# Minibinder design review: ribonuclease P protein component

The target is the ribonuclease P protein component from a candidate-phylum bacterium.

Target sequence: MAKPVVDPLDSVMRRGRRVHRPGFSVYWLPLTVPLAPRIVVGQKVDKRATVRNLIRRRIRSVLSQAHLRGVGLVVVGRKPILELTFQQLKADLGRILQQIK

Starting binder: MSLIDKLFEVAEEQLEAFVRRAEKTFSKKRAQELVEDARDDAYFMIVDAQEEAERNGESDEEAVRKFRKKIREHLARMIEEAKAEQ

Predicted starting complex, target first:
Amino acid sequence: MAKPVVDPLDSVMRRGRRVHRPGFSVYWLPLTVPLAPRIVVGQKVDKRATVRNLIRRRIRSVLSQAHLRGVGLVVVGRKPILELTFQQLKADLGRILQQIK
Amino acid sequence: MSLIDKLFEVAEEQLEAFVRRAEKTFSKKRAQELVEDARDDAYFMIVDAQEEAERNGESDEEAVRKFRKKIREHLARMIEEAKAEQ
Repeated sequence: MAKPVVDPLDSVMRRGRRVHRPGFSVYWLPLTVPLAPRIVVGQKVDKRATVRNLIRRRIRSVLSQAHLRGVGLVVVGRKPILELTFQQLKADLGRILQQIK
Repeated sequence: MSLIDKLFEVAEEQLEAFVRRAEKTFSKKRAQELVEDARDDAYFMIVDAQEEAERNGESDEEAVRKFRKKIREHLARMIEEAKAEQ
């Protein structure tokens, strides 16, 4: 089955605001249509799927606590995220999400 | 046209070719898994290329040229690694 030509999350990255940190990048765009956040942790971060899934779960946990509304969101994990504890990740990403509110 | 738009156009081109190769080479389920991984990696590489261009003061043309080479090589490697697992 062919995938859609246009992914709605592409517009968040192409038109949205962005904040880069060593451990992750955040893209966001005000939207009136609900769109589930996208969490991107590619193989270039870590080849082991178990590690990538742990990072995704940690990011998702922080996003769920932020209670964001009316925004499209993409969080891209970067390799230095492996050096962060969950508390460091929560503090760093949470600070950015607070600015989006 | 912005740099990020140009990078997305290259990524779409490369991912479309990747989808065709994956569907031709692997089962439907395996091809879908690889395409999802490739899309995530492409997003990662777009962010990386954008930051590198800003850090180094690269022209859009230079950034796009480097990105096209990197993503083409990466996607080709993904295919070869997946074939070795069959």

All structures and outcomes here come from a prediction model's assessment of the interface, with nothing measured in the lab.

## Asp41His and Glu54Asp

With Asp41His and Glu54Asp, both in helix 2, the binder ranks worse than the starting design, which is the first reference. Originally, binder Asp41 lies against target Gly42 and Gln43 and hydrogen-bonds to the Gln43 backbone, while binder Glu54 forms a salt bridge with target Arg18. The model cannot place the variant reliably, so contacts cannot show which edit is responsible. Neither is kept.

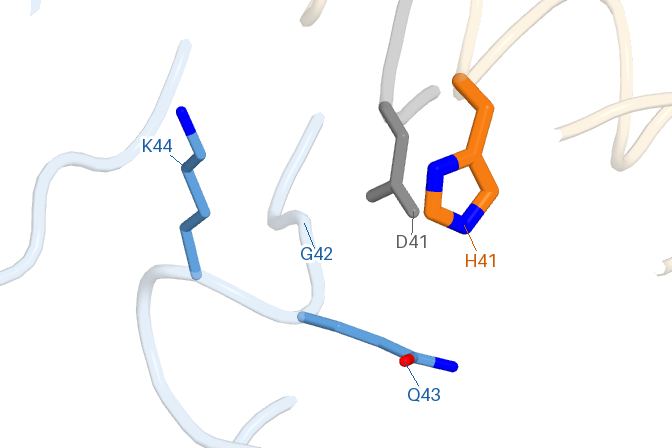
Asp41His beside target Gly42, Gln43 and Lys44, with the old side chain gray, the new one orange and target residues blue. Throughout, dashed lines are the polar contacts of just the one model drawn; only those that persist from model to model count as bonds in the text.

## Phe44Ile and Glu85Ala

Phe44Ile in helix 2 and Glu85Ala in helix 3 together rank far better. Binder Phe44 rests on target Lys44 and Val45, whereas isoleucine meets Gly42, Lys44 and Val76. A compact, branched hydrophobe may fit this surface more closely than a broad ring. Binder position 85 has no lasting target contact in either form, making Ile44 the likelier cause, though the edits are not separated. Both enter the reference.

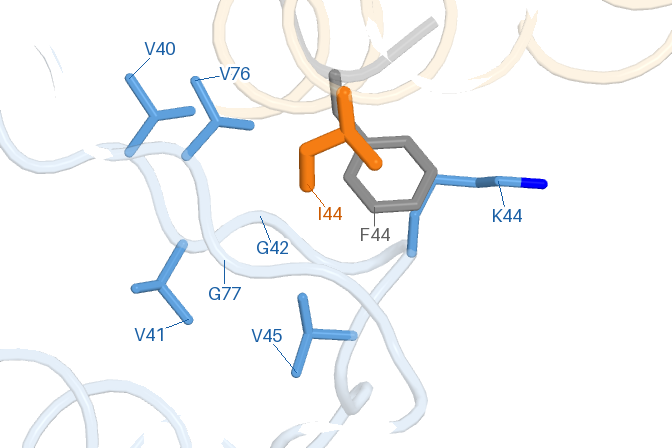
Phe44Ile among target Gly42, Lys44, Val45 and Val76.

## Glu54His and His74Val

Predicted affinity is lower with Glu54His and His74Val. Binder position 54 loses its salt bridge to target Arg18, and position 74, in helix 3, no longer leans on target Lys44. A mostly neutral histidine is a poor substitute for a carboxylate, and valine has little reach, so either loss could matter. The reference stands.

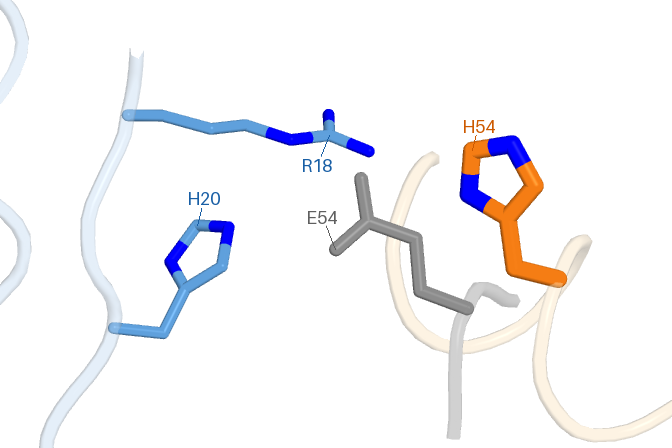
Glu54His near target Arg18 and His20.

## Glu12Tyr

The single edit Glu12Tyr, in helix 1, ranks higher. Binder Glu12 pairs with target Arg14 but also brings its negative charge close to target Asp10. Tyrosine hydrogen-bonds to both and lies against target Val5, Val6 and Asp10. The gain plausibly combines relief of repulsion with added nonpolar contact. New salt bridges also join binder Glu9 to target Arg14 and binder Asp40 to target Arg38. This variant becomes the reference.

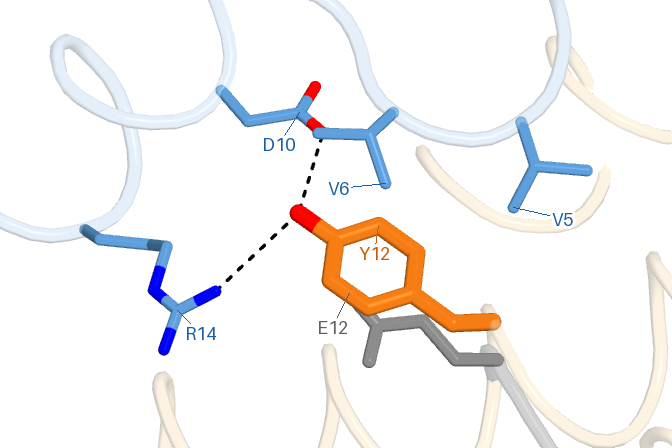
Glu12Tyr with target Val5, Val6, Asp10 and Arg14.

## Ser2Pro and Phe8Met

A variant carrying Ser2Pro and Phe8Met ranks about the same as the reference. Binder position 2 sits in a loop and makes no steady target contact either way. In helix 1, Met8 covers target Asp10, Met13 and Arg14 just as phenylalanine does, suggesting that a long, flexible hydrophobe can stand in for the ring. The edits are not carried forward.

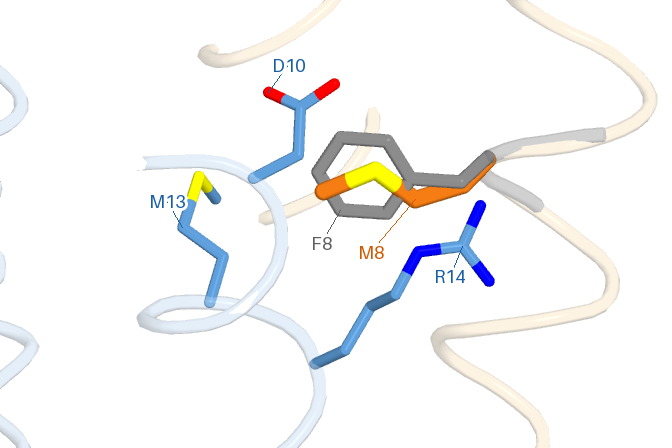
Phe8Met beside target Asp10, Met13 and Arg14.

## Phe8Ser and Asp37Ala

Combining Phe8Ser with Asp37Ala makes the design far less likely to bind, by the model. Small, polar Ser8 gives up the contact with target Asp10, Met13 and Arg14. In binder helix 2, Ala37 loses the aspartate's hydrogen bond to target Gln43 and its salt bridge to target Arg52. The binder also shifts on the target, perhaps because two separate anchors go at once. Both edits are dropped.

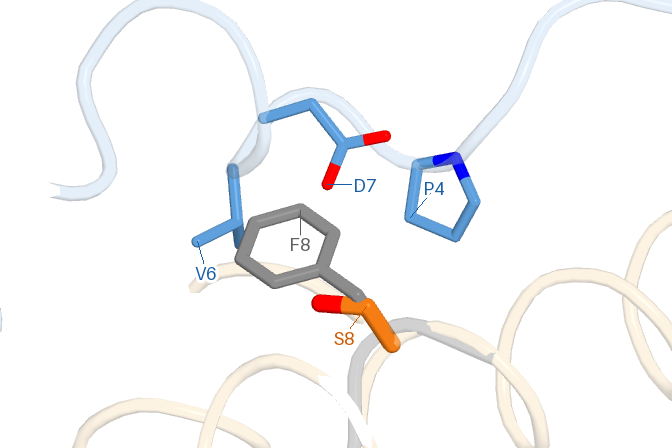
Phe8Ser, with the old binder laid onto the new pose, near target Pro4, Val6 and Asp7.

## Tyr12Asn and Tyr43Met

Tyr12Asn with Tyr43Met ranks lower. Binder Asn12 only grazes target Arg14, losing the tyrosine's hydrogen bonds and valine contacts. In helix 2, binder Met43 still meets target Met13 and Val40 but lacks the hydroxyl that bonds to target Asp10. That aspartate thus loses both tyrosine partners, a plausible cause of the decline. The reference is unchanged.

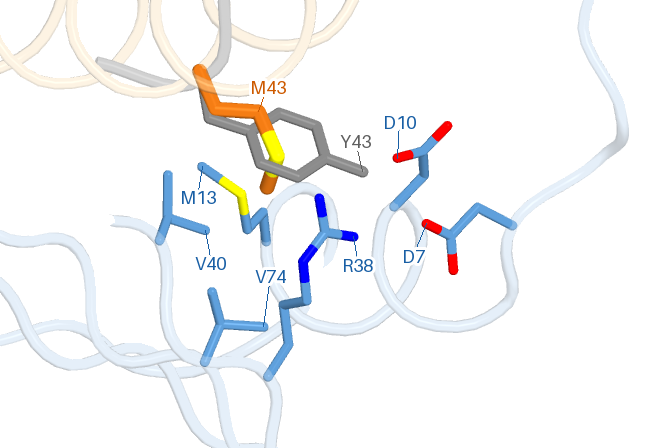
Tyr43Met among target Asp10, Met13, Arg38 and Val40.

## Arg39Gly and Asp41Ala

Two helix 2 edits, Arg39Gly and Asp41Ala, are expected to reduce affinity sharply. Removing binder Arg39 ends a close approach to the like-charged target Arg38, but sacrifices a hydrogen bond to the target Pro4 backbone; glycine may also loosen the helix. Binder Asp41 bonds to the backbone of target Gln43 and Lys44 in the reference, which alanine's methyl group cannot do. Lost backbone bonds probably contribute, and neither edit is retained.

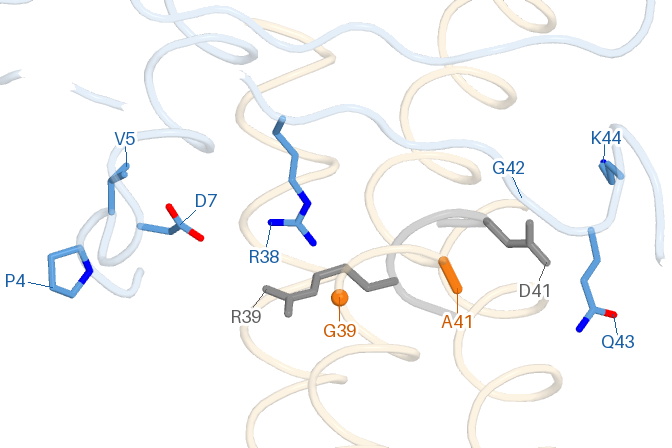
Asp41Ala and Arg39Gly with target Pro4, Arg38, Gln43 and Lys44.

## Gln50Trp

On its own, Gln50Trp in helix 2 ranks worse. Binder Gln50 both touches and hydrogen-bonds to target Arg18, while tryptophan only rests against it. Contacts from binder Ile4 to target Met13 and from binder Ile44 to target Val76 also disappear. The site seems to prefer a modest hydrogen-bond acceptor to extra bulk, and Gln50 stays.

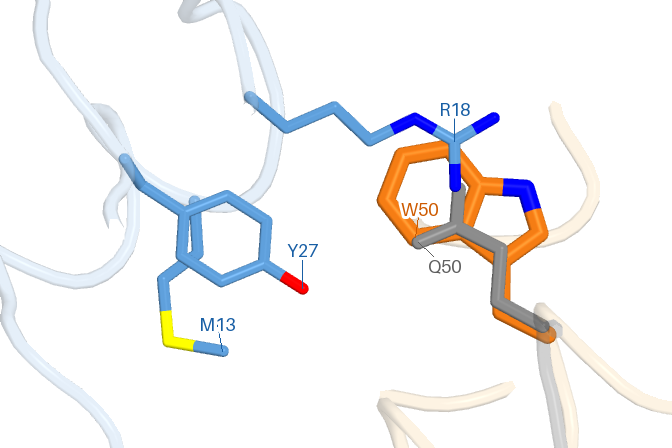
Gln50Trp near target Met13, Arg18 and Tyr27.

## Phe8Val and Tyr12Phe

With Phe8Val and Tyr12Phe, predicted affinity is far lower. Binder Val8 scarcely reaches target Arg14, and binder Phe12 only brushes target Asp10. Valine appears too short for this patch, while phenylalanine lacks the hydroxyl that may hold the Tyr12 ring in place. Their shares of the loss are unknown, but simply keeping both positions hydrophobic seems insufficient. The reference holds.

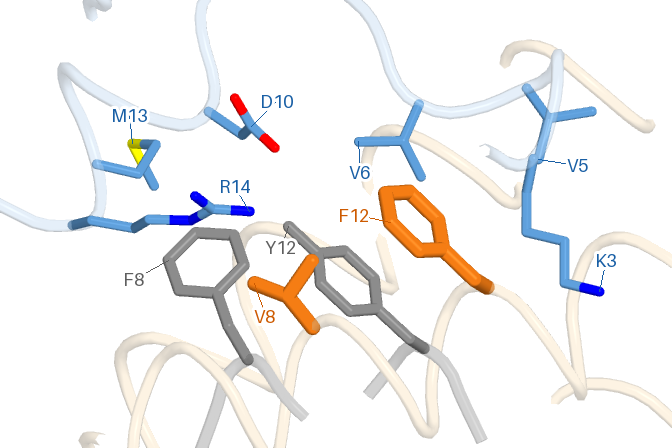
Tyr12Phe and Phe8Val beside target Val5, Val6, Asp10, Met13 and Arg14.

## Tyr43Leu

Tyr43Leu alone ranks lower. Like methionine earlier, binder Leu43 keeps contact with target Met13 and Val40 but loses target Asp10 and Arg38. With no second edit involved, the cost belongs to this position, and the missing hydrogen bond to Asp10 is a likely reason. Tyrosine is retained.

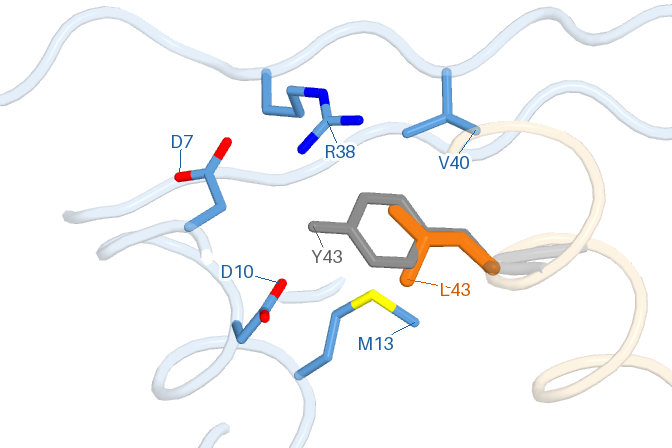
Tyr43Leu with target Asp10, Met13, Arg38 and Val40.

## Tyr12Glu and Ile44Ser

The variant pairing Tyr12Glu with Ile44Ser ranks far worse. Binder Glu12 still touches target Val5 but again puts a negative charge beside target Asp10, reversing an edit already favored on its own. Binder Ser44 trades isoleucine's contact with target Lys44 and Val76 for a faint touch on Val76 and Gly77, probably adding to the loss. Neither edit goes forward.

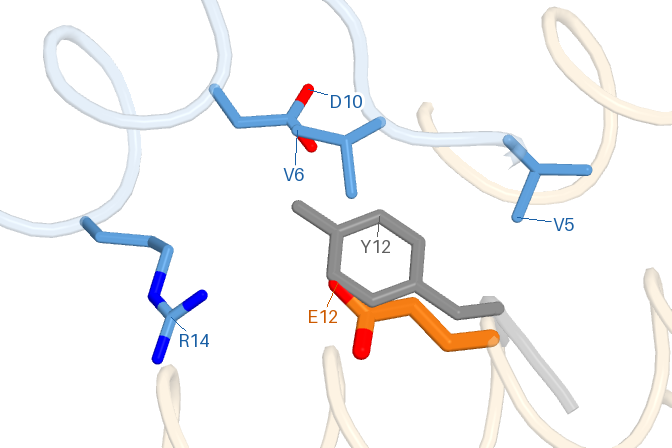
Tyr12Glu near target Val5, Val6, Asp10 and Arg14.

## Asp41His and Glu54Tyr

Asp41His, this time with Glu54Tyr, leaves the design much less likely to bind, by the model. Neither ring settles on the target, so the backbone bonds to target Gln43 and Lys44 vanish along with the salt bridge to target Arg18. Nearby, binder Asp37 loses its hold on target Gln43 and Arg52. Histidine may fit poorly against this target loop, but both variants containing it also alter binder Glu54. The reference stays.

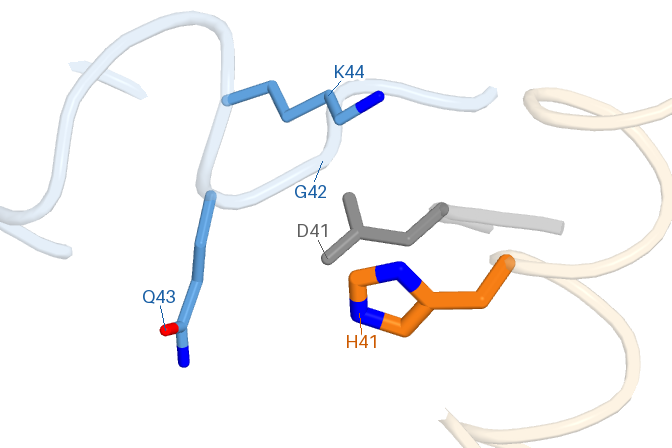
Asp41His alongside target Gly42, Gln43 and Lys44.

## Ile44Pro

Ile44Pro is expected to reduce affinity. Proline keeps contact with target Val76 but not target Lys44, and one turn away binder Asp40 loses target Val40 and Val41. Lacking a backbone amide hydrogen, proline may distort helix 2 as well as cover less surface. Isoleucine remains.

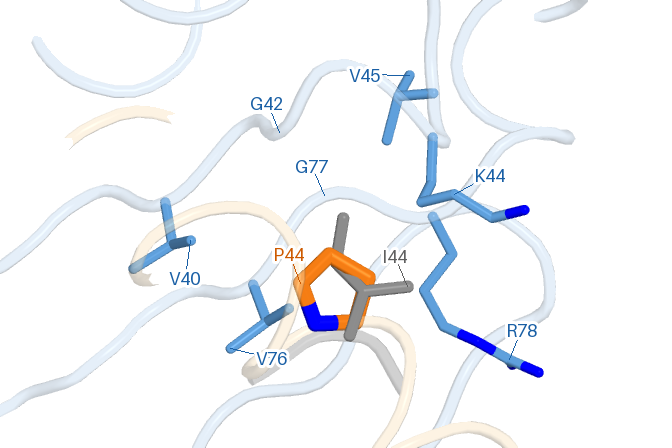
Ile44Pro among target Val40, Gly42, Lys44 and Val76.

## Asp41Asn and Glu51Ile

Predicted affinity is essentially unchanged by Asp41Asn and Glu51Ile. Binder Asn41 preserves the bonds to the target Gln43 and Lys44 backbone, suggesting that size and hydrogen bonding matter more here than charge. Further along helix 2, Glu51 has a hydrogen bond to target His20 and a salt bridge to target Arg78; isoleucine simply rests against both residues. The edits could be neutral or could offset each other, and the variant is not adopted.

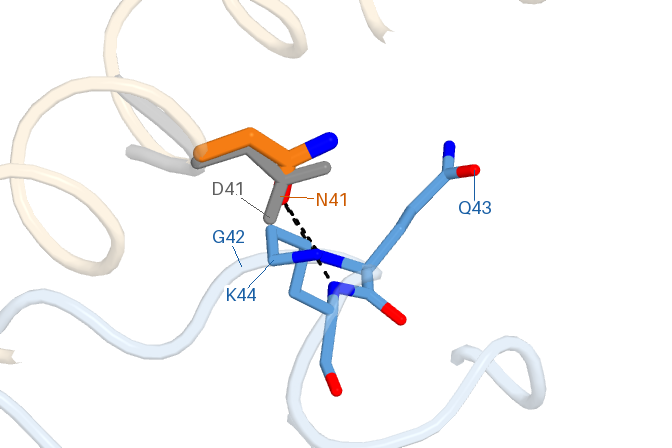
Asp41Asn beside target Gly42, Gln43 and Lys44.

## Asp48Glu and Glu51Ile

Asp48Glu together with Glu51Ile ranks better. The longer acid at binder position 48, in helix 2, switches its salt bridge from target Arg78 to target Lys44. Binder Ile51 again lies against target His20 and Arg78, and binder Ile44 regains target Gly42. The preceding variant hints that Glu48 matters, alone or in concert with Ile51, but neither edit is tested singly. Both join the reference.

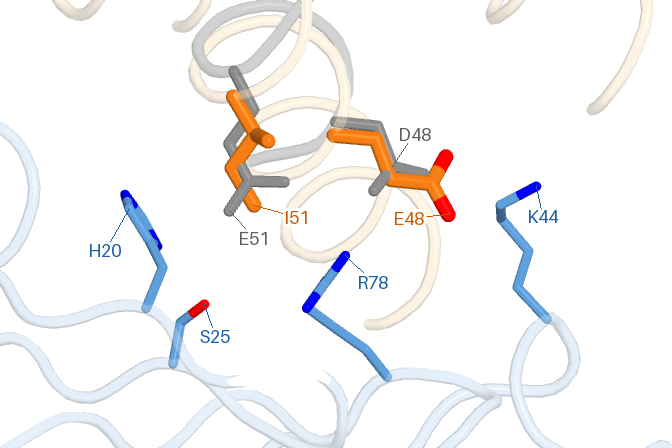
Glu51Ile and Asp48Glu with target His20, Ser25, Lys44 and Arg78.

## Tyr43His and Ile46Val

With Tyr43His and Ile46Val, the design ranks level with the reference. Binder His43 keeps the hydrogen bond to target Asp10 and the contacts with target Met13 and Val40. Since leucine and methionine lack that bond, this supports a role for a polar group on the ring. Binder position 46 only skims target Met13 with either side chain. The edits are set aside.

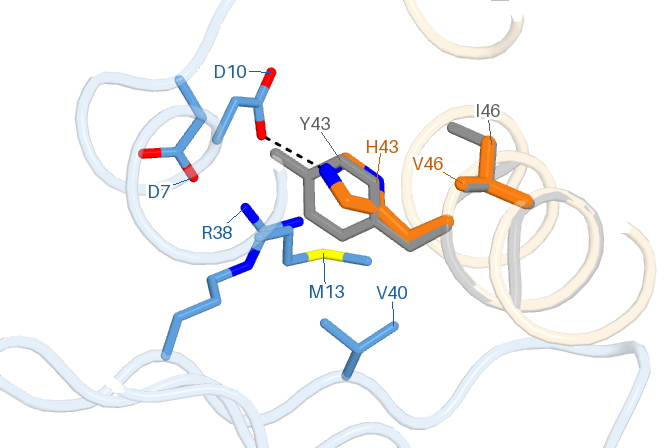
Tyr43His and Ile46Val near target Asp10, Met13 and Val40.

## Phe8Tyr and Leu15Ile

The helix 1 edits Phe8Tyr and Leu15Ile rank lower together. Binder Tyr8 keeps the ring's contacts and adds a hydrogen bond to target Asp10, but neighboring binder Tyr12 loses its packing against target Val6 and Asp10 and its bond to target Arg14. The two tyrosines may compete for space. Binder Ile15 also lacks leucine's contact with target Val5, so the cause is not isolated. Neither edit is kept.

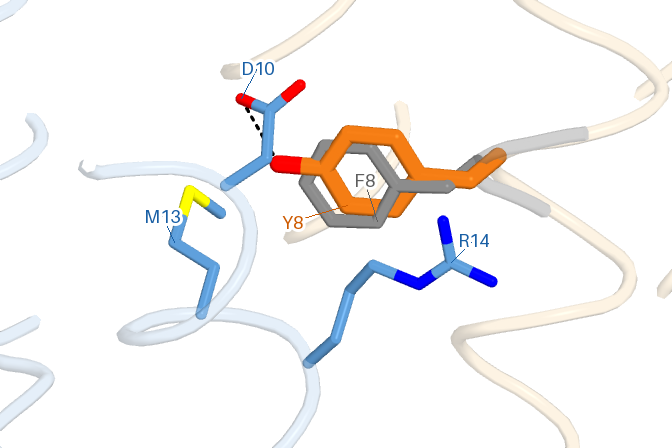
Phe8Tyr with target Asp10, Met13 and Arg14.

## Leu15His

Leu15His leaves the ranking about where it was. Histidine gives up the contact with target Val5, while binder Glu9 and Tyr12 pick up target Lys3. The leucine contact therefore seems dispensable or easily compensated, which points tentatively to Tyr8 in the preceding decline. The reference keeps Leu15.

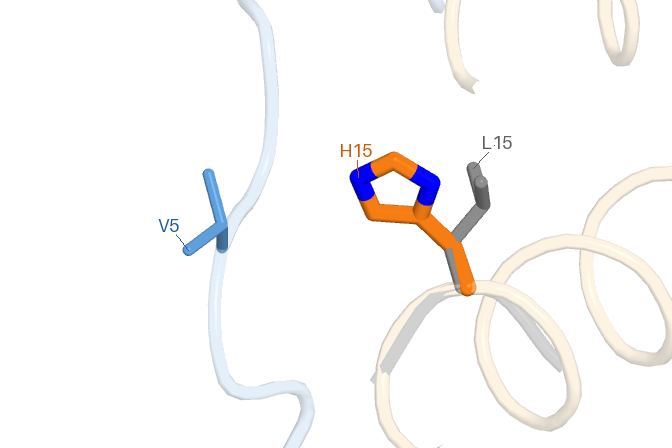
Leu15His beside target Val5.

## The design with Glu12Tyr, Phe44Ile, Asp48Glu, Glu51Ile and Glu85Ala

The best design overall carries these five edits. It ranks far better than the start, and its interface is predicted with confidence.

Final binder: MSLIDKLFEVAYEQLEAFVRRAEKTFSKKRAQELVEDARDDAYIMIVEAQIEAERNGESDEEAVRKFRKKIREHLARMIEEAKAAQ

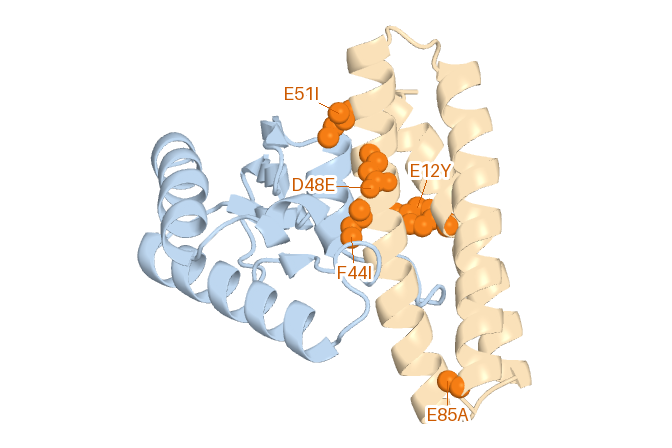
The whole final complex, with the target pale blue, the binder pale orange and side chains that differ from the start as orange spheres.

## What this target wants from a binder

On binder helix 1, the predictions favor a large hydrophobe at position 8, phenylalanine or methionine, over target Asp10, Met13 and Arg14. At position 12 they favor tyrosine, which combines nonpolar contact with hydrogen bonds to target Asp10 and Arg14.

On binder helix 2, they favor a short hydrogen-bond acceptor at 41, aspartate or asparagine, for the backbone of target Gln43 and Lys44. Position 43 suits tyrosine or histidine bonding to target Asp10, position 44 suits isoleucine against target Gly42, Lys44 and Val76, and position 50 suits glutamine beside target Arg18. Binder Glu48 and Ile51 are favored as a pair. Binder Asp37, Arg39, Glu54 and His74 look worth keeping, although that evidence comes only from paired edits.

The predictions argue against an acid at binder position 12, leucine at 43, proline at 44 and tryptophan at 50. With less certainty about individual edits, they also disfavor small residues or tyrosine at 8, asparagine or phenylalanine at 12, alanine or histidine at 41, methionine at 43, and serine or phenylalanine at 44.